# Tuning a minibinder against an Enterocloster core-binding domain protein

The target is a core-binding (CB) domain-containing protein from Enterocloster.

Target sequence: MIKEFVNYISSKEASDDTIKDYQLALNKIESDCNQDLNNISQDTLKEYIHRMKSAGLTLTTVKHRFYILLAYYKWAVASKYIDVNPVEGIMSEVDKWYAMA

Starting binder: GLTPEQRKADKQVNLDLEFFDYLRENFLDDFYSQGPLQDPDETPEEFAARVAKRKAKYEARRAKMTPEQLAERKRLYDAYEAEFERRLAAV

Computed backbone of the complex, before any changes:
Amino acid sequence: MIKEFVNYISSKEASDDTIKDYQLALNKIESDCNQDLNNISQDTLKEYIHRMKSAGLTLTTVKHRFYILLAYYKWAVASKYIDVNPVEGIMSEVDKWYAMA
Amino acid sequence: GLTPEQRKADKQVNLDLEFFDYLRENFLDDFYSQGPLQDPDETPEEFAARVAKRKAKYEARRAKMTPEQLAERKRLYDAYEAEFERRLAAV
């Protein structure tokens, strides 16, 4: 479903660099977890966060990966490809950020 | 057609994309060391050039900011980081 999501966001006003960042990050997360994104559990994502932090990735990088993932799952739930957003309880801060700004 | 849920998600994805562009281009000094990923179709040299060009654009924009603009951007970034850390620790 990553290709379908990338096609969807390519119709938006986001920069080509942002679209590429989204595509590459989603492919990397799916590869690193060795699971289709639509089958990844919240527990797997929590472990993945821990592994990235332990591997020395900065908070900024981890946030970027999970903002991308959050956008994917919002689309996937609304499109009925999955029933539950596995990052919802972890990653609702994007909406808070817009409310604060 | 689009359901109410799909319309809400479409608005949210648009905001996420705009936020990511804005954040990456204006706030995230260390993004350019770890955040960008190499395209399989790029050589390491092409990747480094692409990242360097994006980083130079960011640094040029930041160099034109007033101290007040920099302080406001830092405040927003720190607030965002604090909230993310709080959520991560609660997991």
């Amino acid at each position: 479903m990553i290709k379908e999501f990338v096609n969807y966001i390519s119709s938006k006003e986001a920069s080509d660099d942002t679209i590429k960042d989204y595509q590459l990050a989603l492919n990397k997360i799916e590869s690193d977890c060795n699971q289709d994104l639509n089958n990844i559990s919240q527990d797997t994502l929590k472990e993945y966060i821990h592994r990235m932090k332990s591997a020395g990735l900065t908070l900024t990088t981890v946030k970027h990966r999970f903002y991308i993932l959050l956008a994917y799952y919002k689309w996937a739930v609304a499109s009925k490809y999955i029933d539950v957003n596995p990052v919802e309880g972890i990653m609702s801060e994007v909406d808070k950020w817009y409310a604060m700004a | 057609g689009l359901t109410p849920e799909q319309r809400k998600a479409d608005k949210q994805v648009n905001l996420d994309l705009e936020f990511f562009d804005y954040l990456r281009e204006n706030f995230l000094d260390d993004f350019y060391s770890q955040g960008p990923l190499q395209d399989p179709d790029e050589t390491p040299e092409e990747f480094a050039a692409r990242v360097a060009k994006r980083k130079a654009k960011y640094e040029a924009r930041r160099a034109k900011m007033t101290p007040e603009q920099l302080a406001e951007r830092k405040r927003l970034y720190d607030a965002y980081e604090a909230e993310f850390e709080r959520r991560l620790a609660a997991v």

All structures and outcomes here are computed predictions, with no measurement of binding to back them.

## The acidic patch and the face around target Lys74

The first mutant is Arg54→His in binder helix 2, where the arginine forms salt bridges with target Asp17 and Asp21. It ranks far better than the start and becomes the working design.

His54 makes no lasting contact with the target. Elsewhere, binder Asp16 trades its salt bridge with target Lys74 for a hydrogen bond to target Tyr22, and binder Glu81 engages target Tyr67. Arg54 may have been competing with binder Arg24 for the same acidic patch, so that removing it lets the helices settle differently.

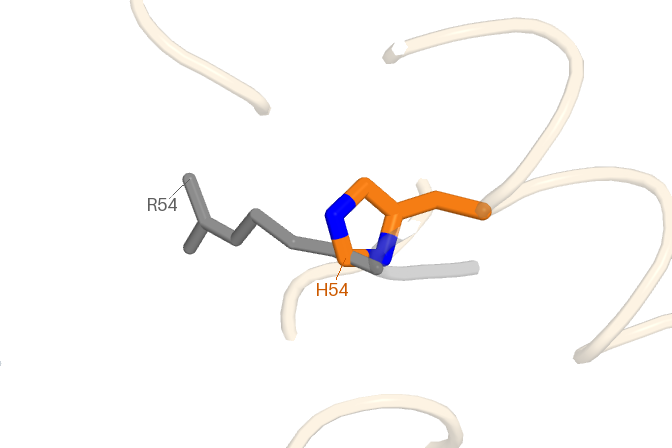
Arg54→His, with the old binder laid onto the new pose, the old side chain gray and the new orange; target residues, blue in close-ups, are too distant to appear. In every panel, a dashed line is a polar contact in that particular model; the text counts only contacts that most of the models share.

Gln6→Ser shortens a helix 1 residue resting on target Ala78, while Leu88→Arg replaces a helix 3 residue that grazes target Leu70. Predicted affinity is much lower than the working design's. Ser6 hardly reaches Ala78, and Arg88 lies near target Lys74. Repulsion between those positive charges is a plausible cause, though the lost packing may contribute.

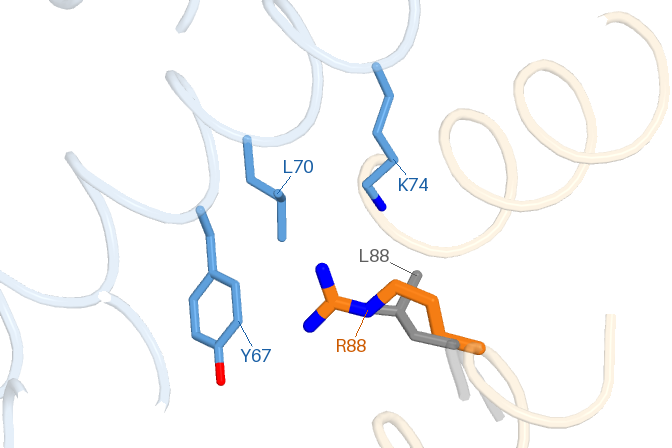
Leu88→Arg beside target Tyr67, Leu70 and Lys74.

The next mutant pairs Asp16→Phe in helix 1 with Gln38→Phe in the loop. The aspartate hydrogen-bonds to target Tyr22 and touches target Ala71, while the glutamine only brushes target Leu24. The ranking is essentially unchanged, and the working design stays.

Phe16 keeps the backbone hydrogen bond to Tyr22 and spreads over target Tyr67, Leu70, Ala71 and Lys74, while Phe38 remains peripheral. The added packing may just offset the loss of the side-chain hydrogen bond and of contacts from binder Ala9, Gln12 and Val13.

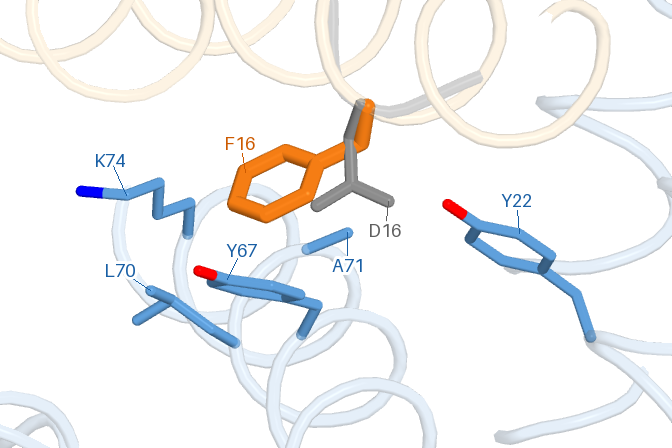
Asp16→Phe among target Tyr22, Tyr67, Leu70, Ala71 and Lys74.

## The helices across target Tyr22, His64 and Tyr67

Tyr77→Gln changes a helix 3 residue that hydrogen-bonds to target His64. This mutant ranks far worse. Gln77 has no stable partner on the target, and some helix 1 contacts loosen too. Glutamine can form hydrogen bonds, but probably lacks the reach and rigidity that the ring gives the tyrosine hydroxyl.

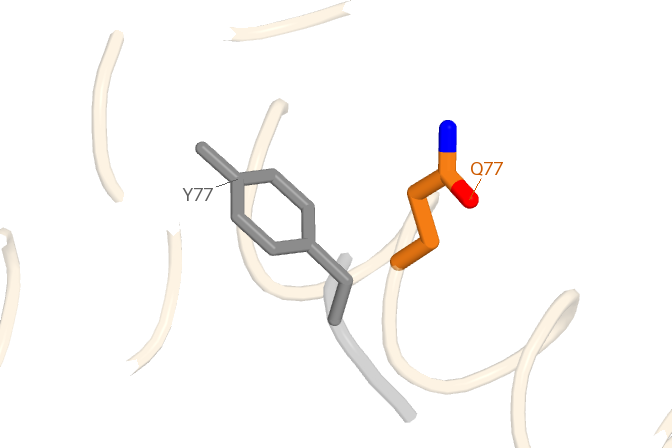
Tyr77→Gln, with the old binder laid onto the new pose and no target residue near enough to draw.

Leu17→Phe and Asp21→Pro both fall in binder helix 1. The leucine nestles among target Ile9, Lys12, Ala14 and Tyr22, and the aspartate hydrogen-bonds to target Ser15 and Thr18. In silico, the pair underperforms badly, and no reliable binding pose emerges. Proline would disturb the helix and remove those hydrogen bonds, while phenylalanine may overfill the leucine's site; either could suffice.

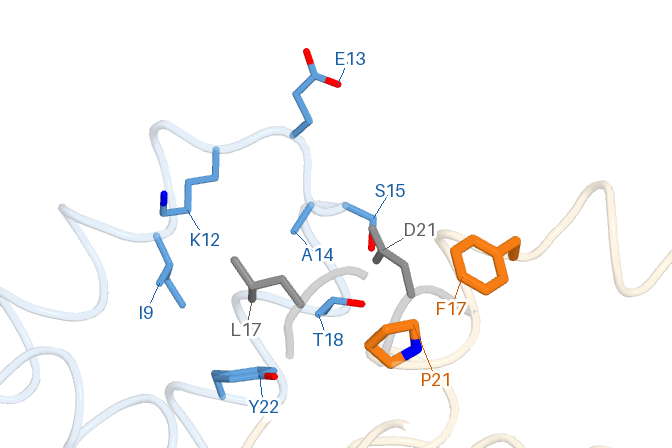
Leu17→Phe and Asp21→Pro laid onto the earlier design's pose, near target Ile9, Lys12, Ala14, Ser15, Thr18 and Tyr22.

Asp16→Ser revisits the position facing target Tyr22 and Ala71, together with Gln34→Asn in the loop, where the glutamine leans on target Thr58. The mutant ranks better, and both mutations enter the working design.

Ser16 preserves the backbone and side-chain hydrogen bonds to Tyr22, and Asn34 forms new ones with target Thr58 and Thr61. A neutral serine may be cheaper to bury than a carboxylate, and the shorter amide seems well spaced for the threonines, but their contributions cannot be separated.

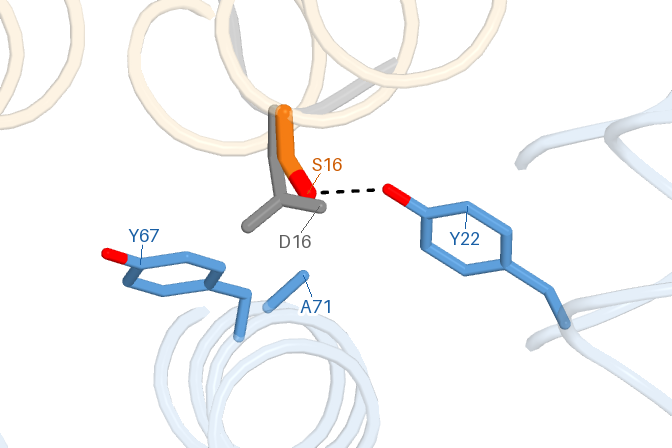
Asp16→Ser with target Tyr22, Tyr67 and Ala71.

Asp10→Ala and Glu81→Asp alter acids in helices 1 and 3. Asp10 hydrogen-bonds to target Tyr8 and pairs with target Lys12; Glu81 does the same with target Tyr67 and Lys63. Predicted affinity is far lower, and the binder cannot be placed with confidence. Alanine cannot make either polar interaction, and aspartate may fall short of the glutamate's partners.

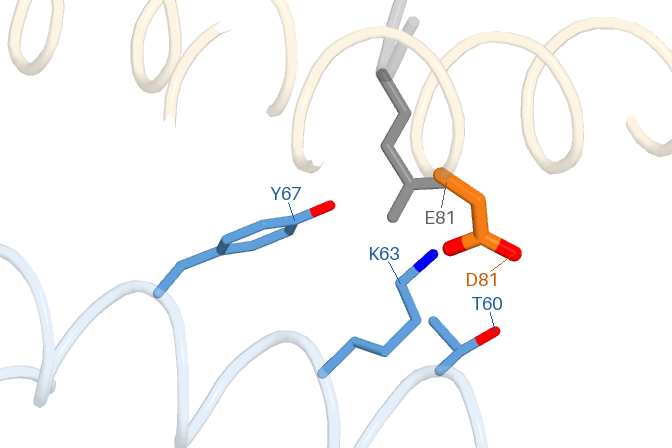
Glu81→Asp laid onto the earlier design's pose, with target Thr60, Lys63 and Tyr67.

Asp10→Pro changes that same partner of target Tyr8 and Lys12, now alongside Phe84→Asp in helix 3, where the ring lies against target Tyr67. This combination ranks much worse, and its pose is uncertain. Proline probably strains helix 1 as well as removing the carboxylate, while Asp84 would put a charge where there was aromatic packing.

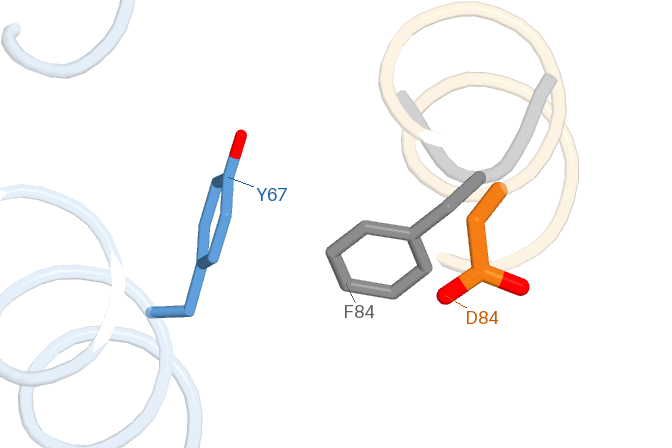
Phe84→Asp laid onto the earlier design's pose, beside target Tyr67.

Leu17→Tyr replaces the leucine set among target Ile9, Lys12, Ala14 and Tyr22, and Leu88→Met the one skimming target Leu70. The mutant underperforms by a wide margin in silico. The binder shifts, Tyr17 retains only Ala14, and Met88 has no consistent contact. Both mutants with an aromatic at position 17 fare poorly, suggesting a site sized for leucine, although each carries a second mutation.

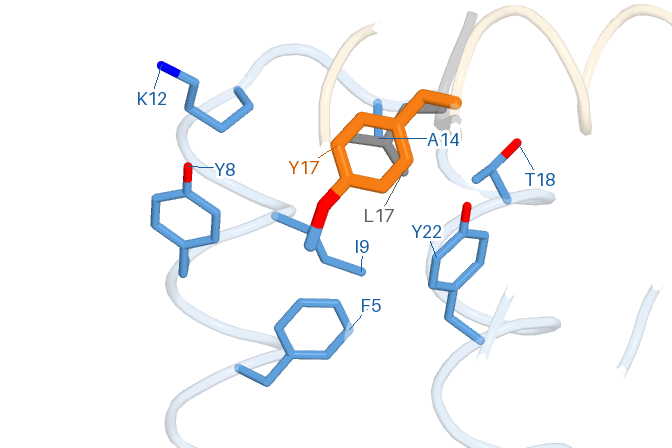
Leu17→Tyr with target Phe5, Tyr8, Ile9, Lys12, Ala14, Thr18 and Tyr22.

Ser16→Arg comes with Glu85→Tyr in helix 3. The serine hydrogen-bonds to target Tyr22, and the glutamate to target Tyr67. Together they rank far lower than the working design.

Arg16 gives up Tyr22 and lies on target Leu70 and Ala71. Tyr85 still bonds to Tyr67, but binder Glu81 and Phe84 lose their packing against that ring. A long cation probably suits this nonpolar patch poorly, and the new tyrosine may displace its neighbours.

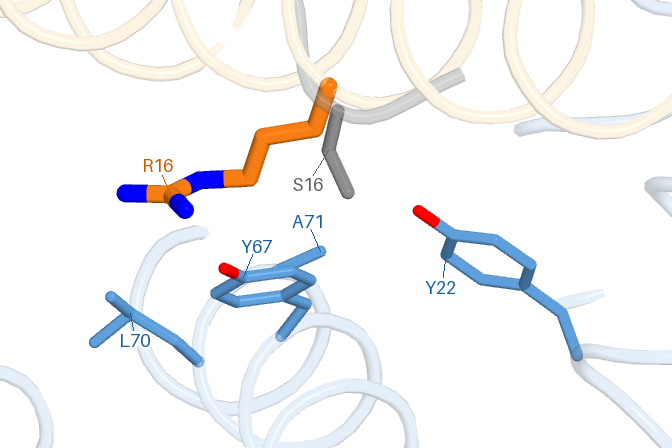
Ser16→Arg near target Tyr22, Tyr67, Leu70 and Ala71.

## The binder loop

Phe31→Leu trims a loop residue that rests against target Asp21, and Val51→Lys changes a helix 2 residue with no regular target contact. Predicted affinity is higher, so this becomes the working design.

Leu31 only skims target Asp21 and His64, and Lys51 stays unengaged. However, binder Tyr32 now packs against target Asp21, and binder Arg24 exchanges its salt bridge with target Asp17 for a hydrogen bond to that residue's backbone. The smaller leucine may let the loop resettle, though an indirect effect of Lys51 is possible.

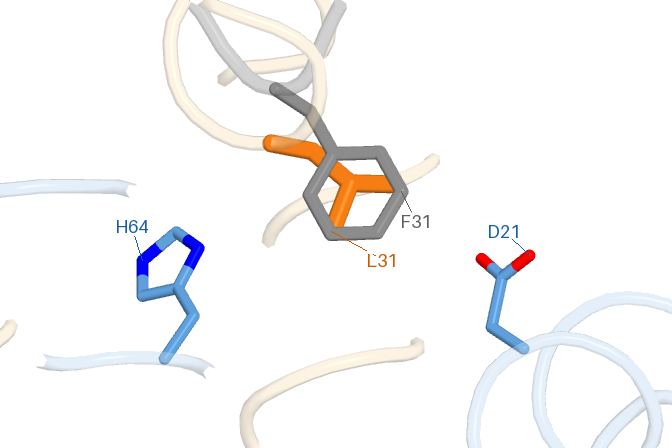
Phe31→Leu beside target Asp21 and His64.

Ser33→Gly and Asn34→Gln alter adjacent loop residues that both hydrogen-bond to target Thr58 and Thr61, with Asn34 also reaching the backbone of target Gly56 and Thr58. The mutant ranks worse. Gly33 disengages, and Gln34 touches target Leu57 and Thr61 without hydrogen bonding. The network apparently depends on short polar side chains, and glycine may also make the loop more flexible.

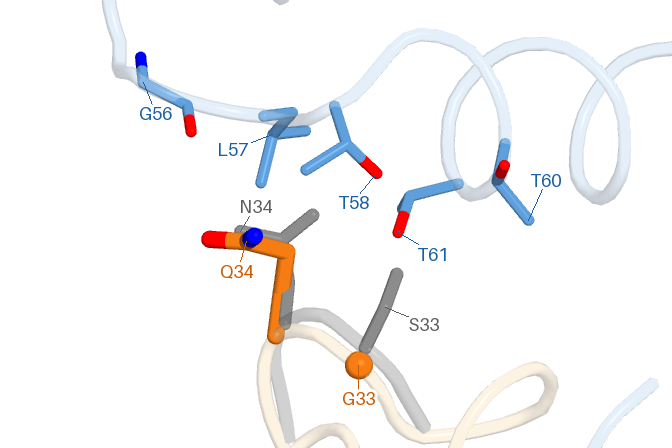
Ser33→Gly and Asn34→Gln with target Gly56, Leu57, Thr58, Thr60 and Thr61.

## Along binder helix 1

Glu5→Leu replaces the salt-bridge partner of target Lys80, near the start of helix 1. Predicted affinity is about the same, and the working design keeps its glutamate. Leu5 settles against target Ala78 instead, so a small hydrophobic contact seems able to stand in for this ion pair.

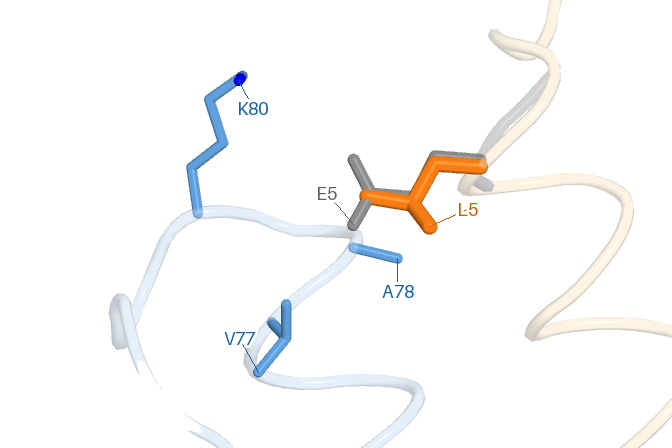
Glu5→Leu near target Val77, Ala78 and Lys80.

Binder Asp21→Arg is combined with Glu81→Phe. The aspartate hydrogen-bonds to target Ser15 and Thr18, while the glutamate links target Lys63 and Tyr67. The mutant ranks about level with the working design and is not carried forward.

Arg21 reaches the backbone of target Glu13 and lies along Ser15, while Phe81 packs against Lys63 and Tyr67. These replacements may balance the lost polar bonds, or one mutation's gain may hide the other's cost.

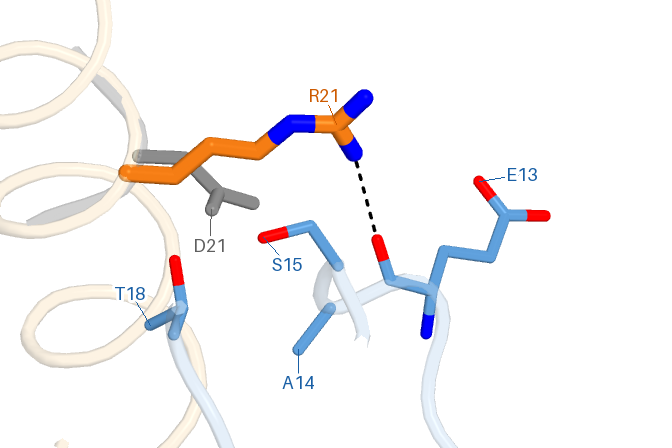
Binder Asp21→Arg with target Glu13, Ala14, Ser15 and Thr18.

Asn14→His and Phe19→Leu change, respectively, a hydrogen-bond partner of target Lys12 and a ring packed against target Tyr67. The result is a much lower ranking. His14 leaves Lys12 and merely brushes target Glu13, Leu19 scarcely reaches Tyr67, and binder Asn34 loses part of its hold. Neither substitute seems to have the shape for the original contact, so either could be responsible.

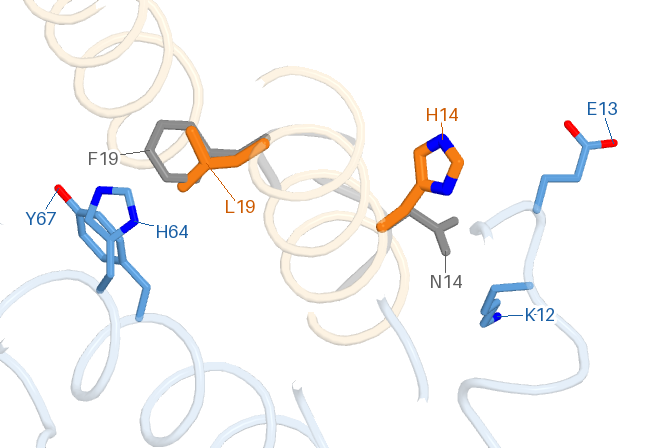
Asn14→His and Phe19→Leu with target Lys12, Glu13, His64 and Tyr67.

Ala9→Pro affects a residue touching target Lys74, and Phe20→Tyr adds a hydroxyl to the ring seated among target Tyr22, His64, Tyr67 and Ile68. This mutant underperforms heavily in silico.

Tyr20 keeps Tyr22 but leaves the others, contacting target Thr18 and hydrogen-bonding to target Asp21, while Pro9 meets target Ala78. The hydroxyl's need for a partner may draw the ring from its hydrophobic seat, and proline may distort the helix.

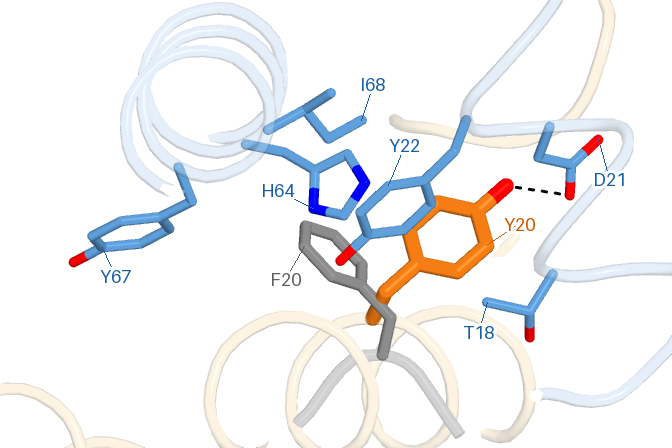
Phe20→Tyr among target Thr18, Asp21, Tyr22, His64, Tyr67 and Ile68.

Glu5→Ile and Arg24→Tyr replace charged residues at opposite ends of the helix. Glu5 pairs with target Lys80, while Arg24 pairs with target Asp21 and bonds to the backbone of target Asp17. The mutant ranks far worse and yields no dependable pose. Since leucine is tolerated at position 5, losing the arginine at the acidic patch is the likelier cause, although isoleucine is not tested alone.

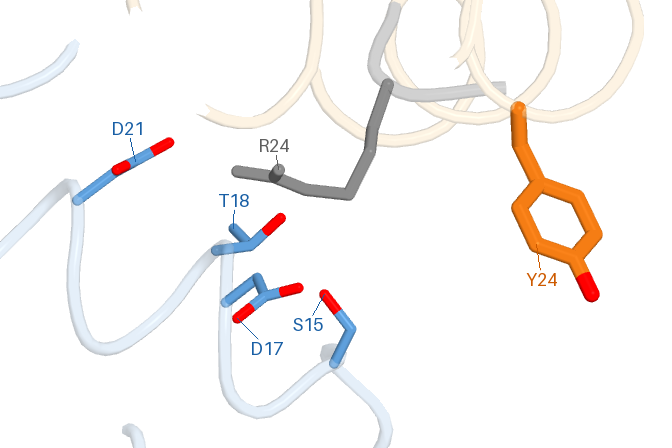
Arg24→Tyr laid onto the earlier design's pose, with target Ser15, Asp17, Thr18 and Asp21.

Phe19→Gln puts a polar amide in place of the ring that meets target Tyr67. Predicted affinity is far lower, and the binder's placement becomes unreliable. This single mutation, together with the earlier leucine mutant, suggests that position 19 needs a broad aromatic surface.

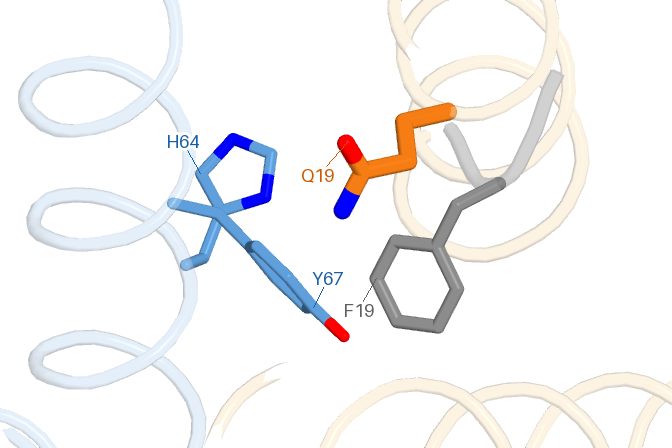
Phe19→Gln beside target His64 and Tyr67.

## The whole interface

The best design carries Arg54→His, Asp16→Ser, Gln34→Asn, Phe31→Leu and Val51→Lys. It ranks far better than the start, and its interface is predicted with confidence.

Final binder: GLTPEQRKADKQVNLSLEFFDYLRENFLDDLYSNGPLQDPDETPEEFAARKAKHKAKYEARRAKMTPEQLAERKRLYDAYEAEFERRLAAV

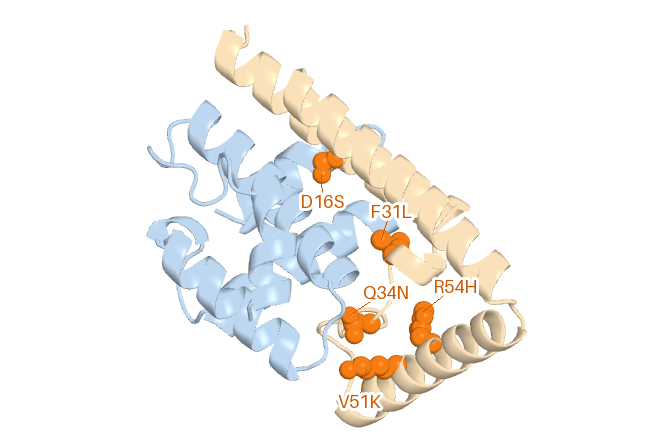
The final complex, with the target pale blue, the binder pale orange and side chains that differ from the start as orange spheres.

The predictions favor a closely fitted hydrophobic centre on binder helix 1: Leu17 against target Ile9, Ala14 and Tyr22, Phe19 against target Tyr67, and Phe20 among target Tyr22, His64, Tyr67 and Ile68. Polar anchors flank it, with binder Asp10 and Asn14 holding target Lys12, and binder Arg24 meeting target Asp17 and Asp21.

They also favor short hydrogen-bonding side chains at binder position 16, facing target Tyr22, and at 33 and 34, facing target Thr58 and Thr61. Helix 3 supplies Tyr77 for target His64 and Phe84 for target Tyr67. Binder position 5 accepts leucine, and positions 21 and 81 tolerate at least one joint exchange.

The clearest things to avoid, each isolated by a single mutation, are arginine at binder position 54 and glutamine at 19 or 77. Paired mutants also argue, less directly, against proline in helix 1, aromatics at 17, a hydroxyl on Phe20, and arginine at 16 or 88, near target Leu70 and Lys74.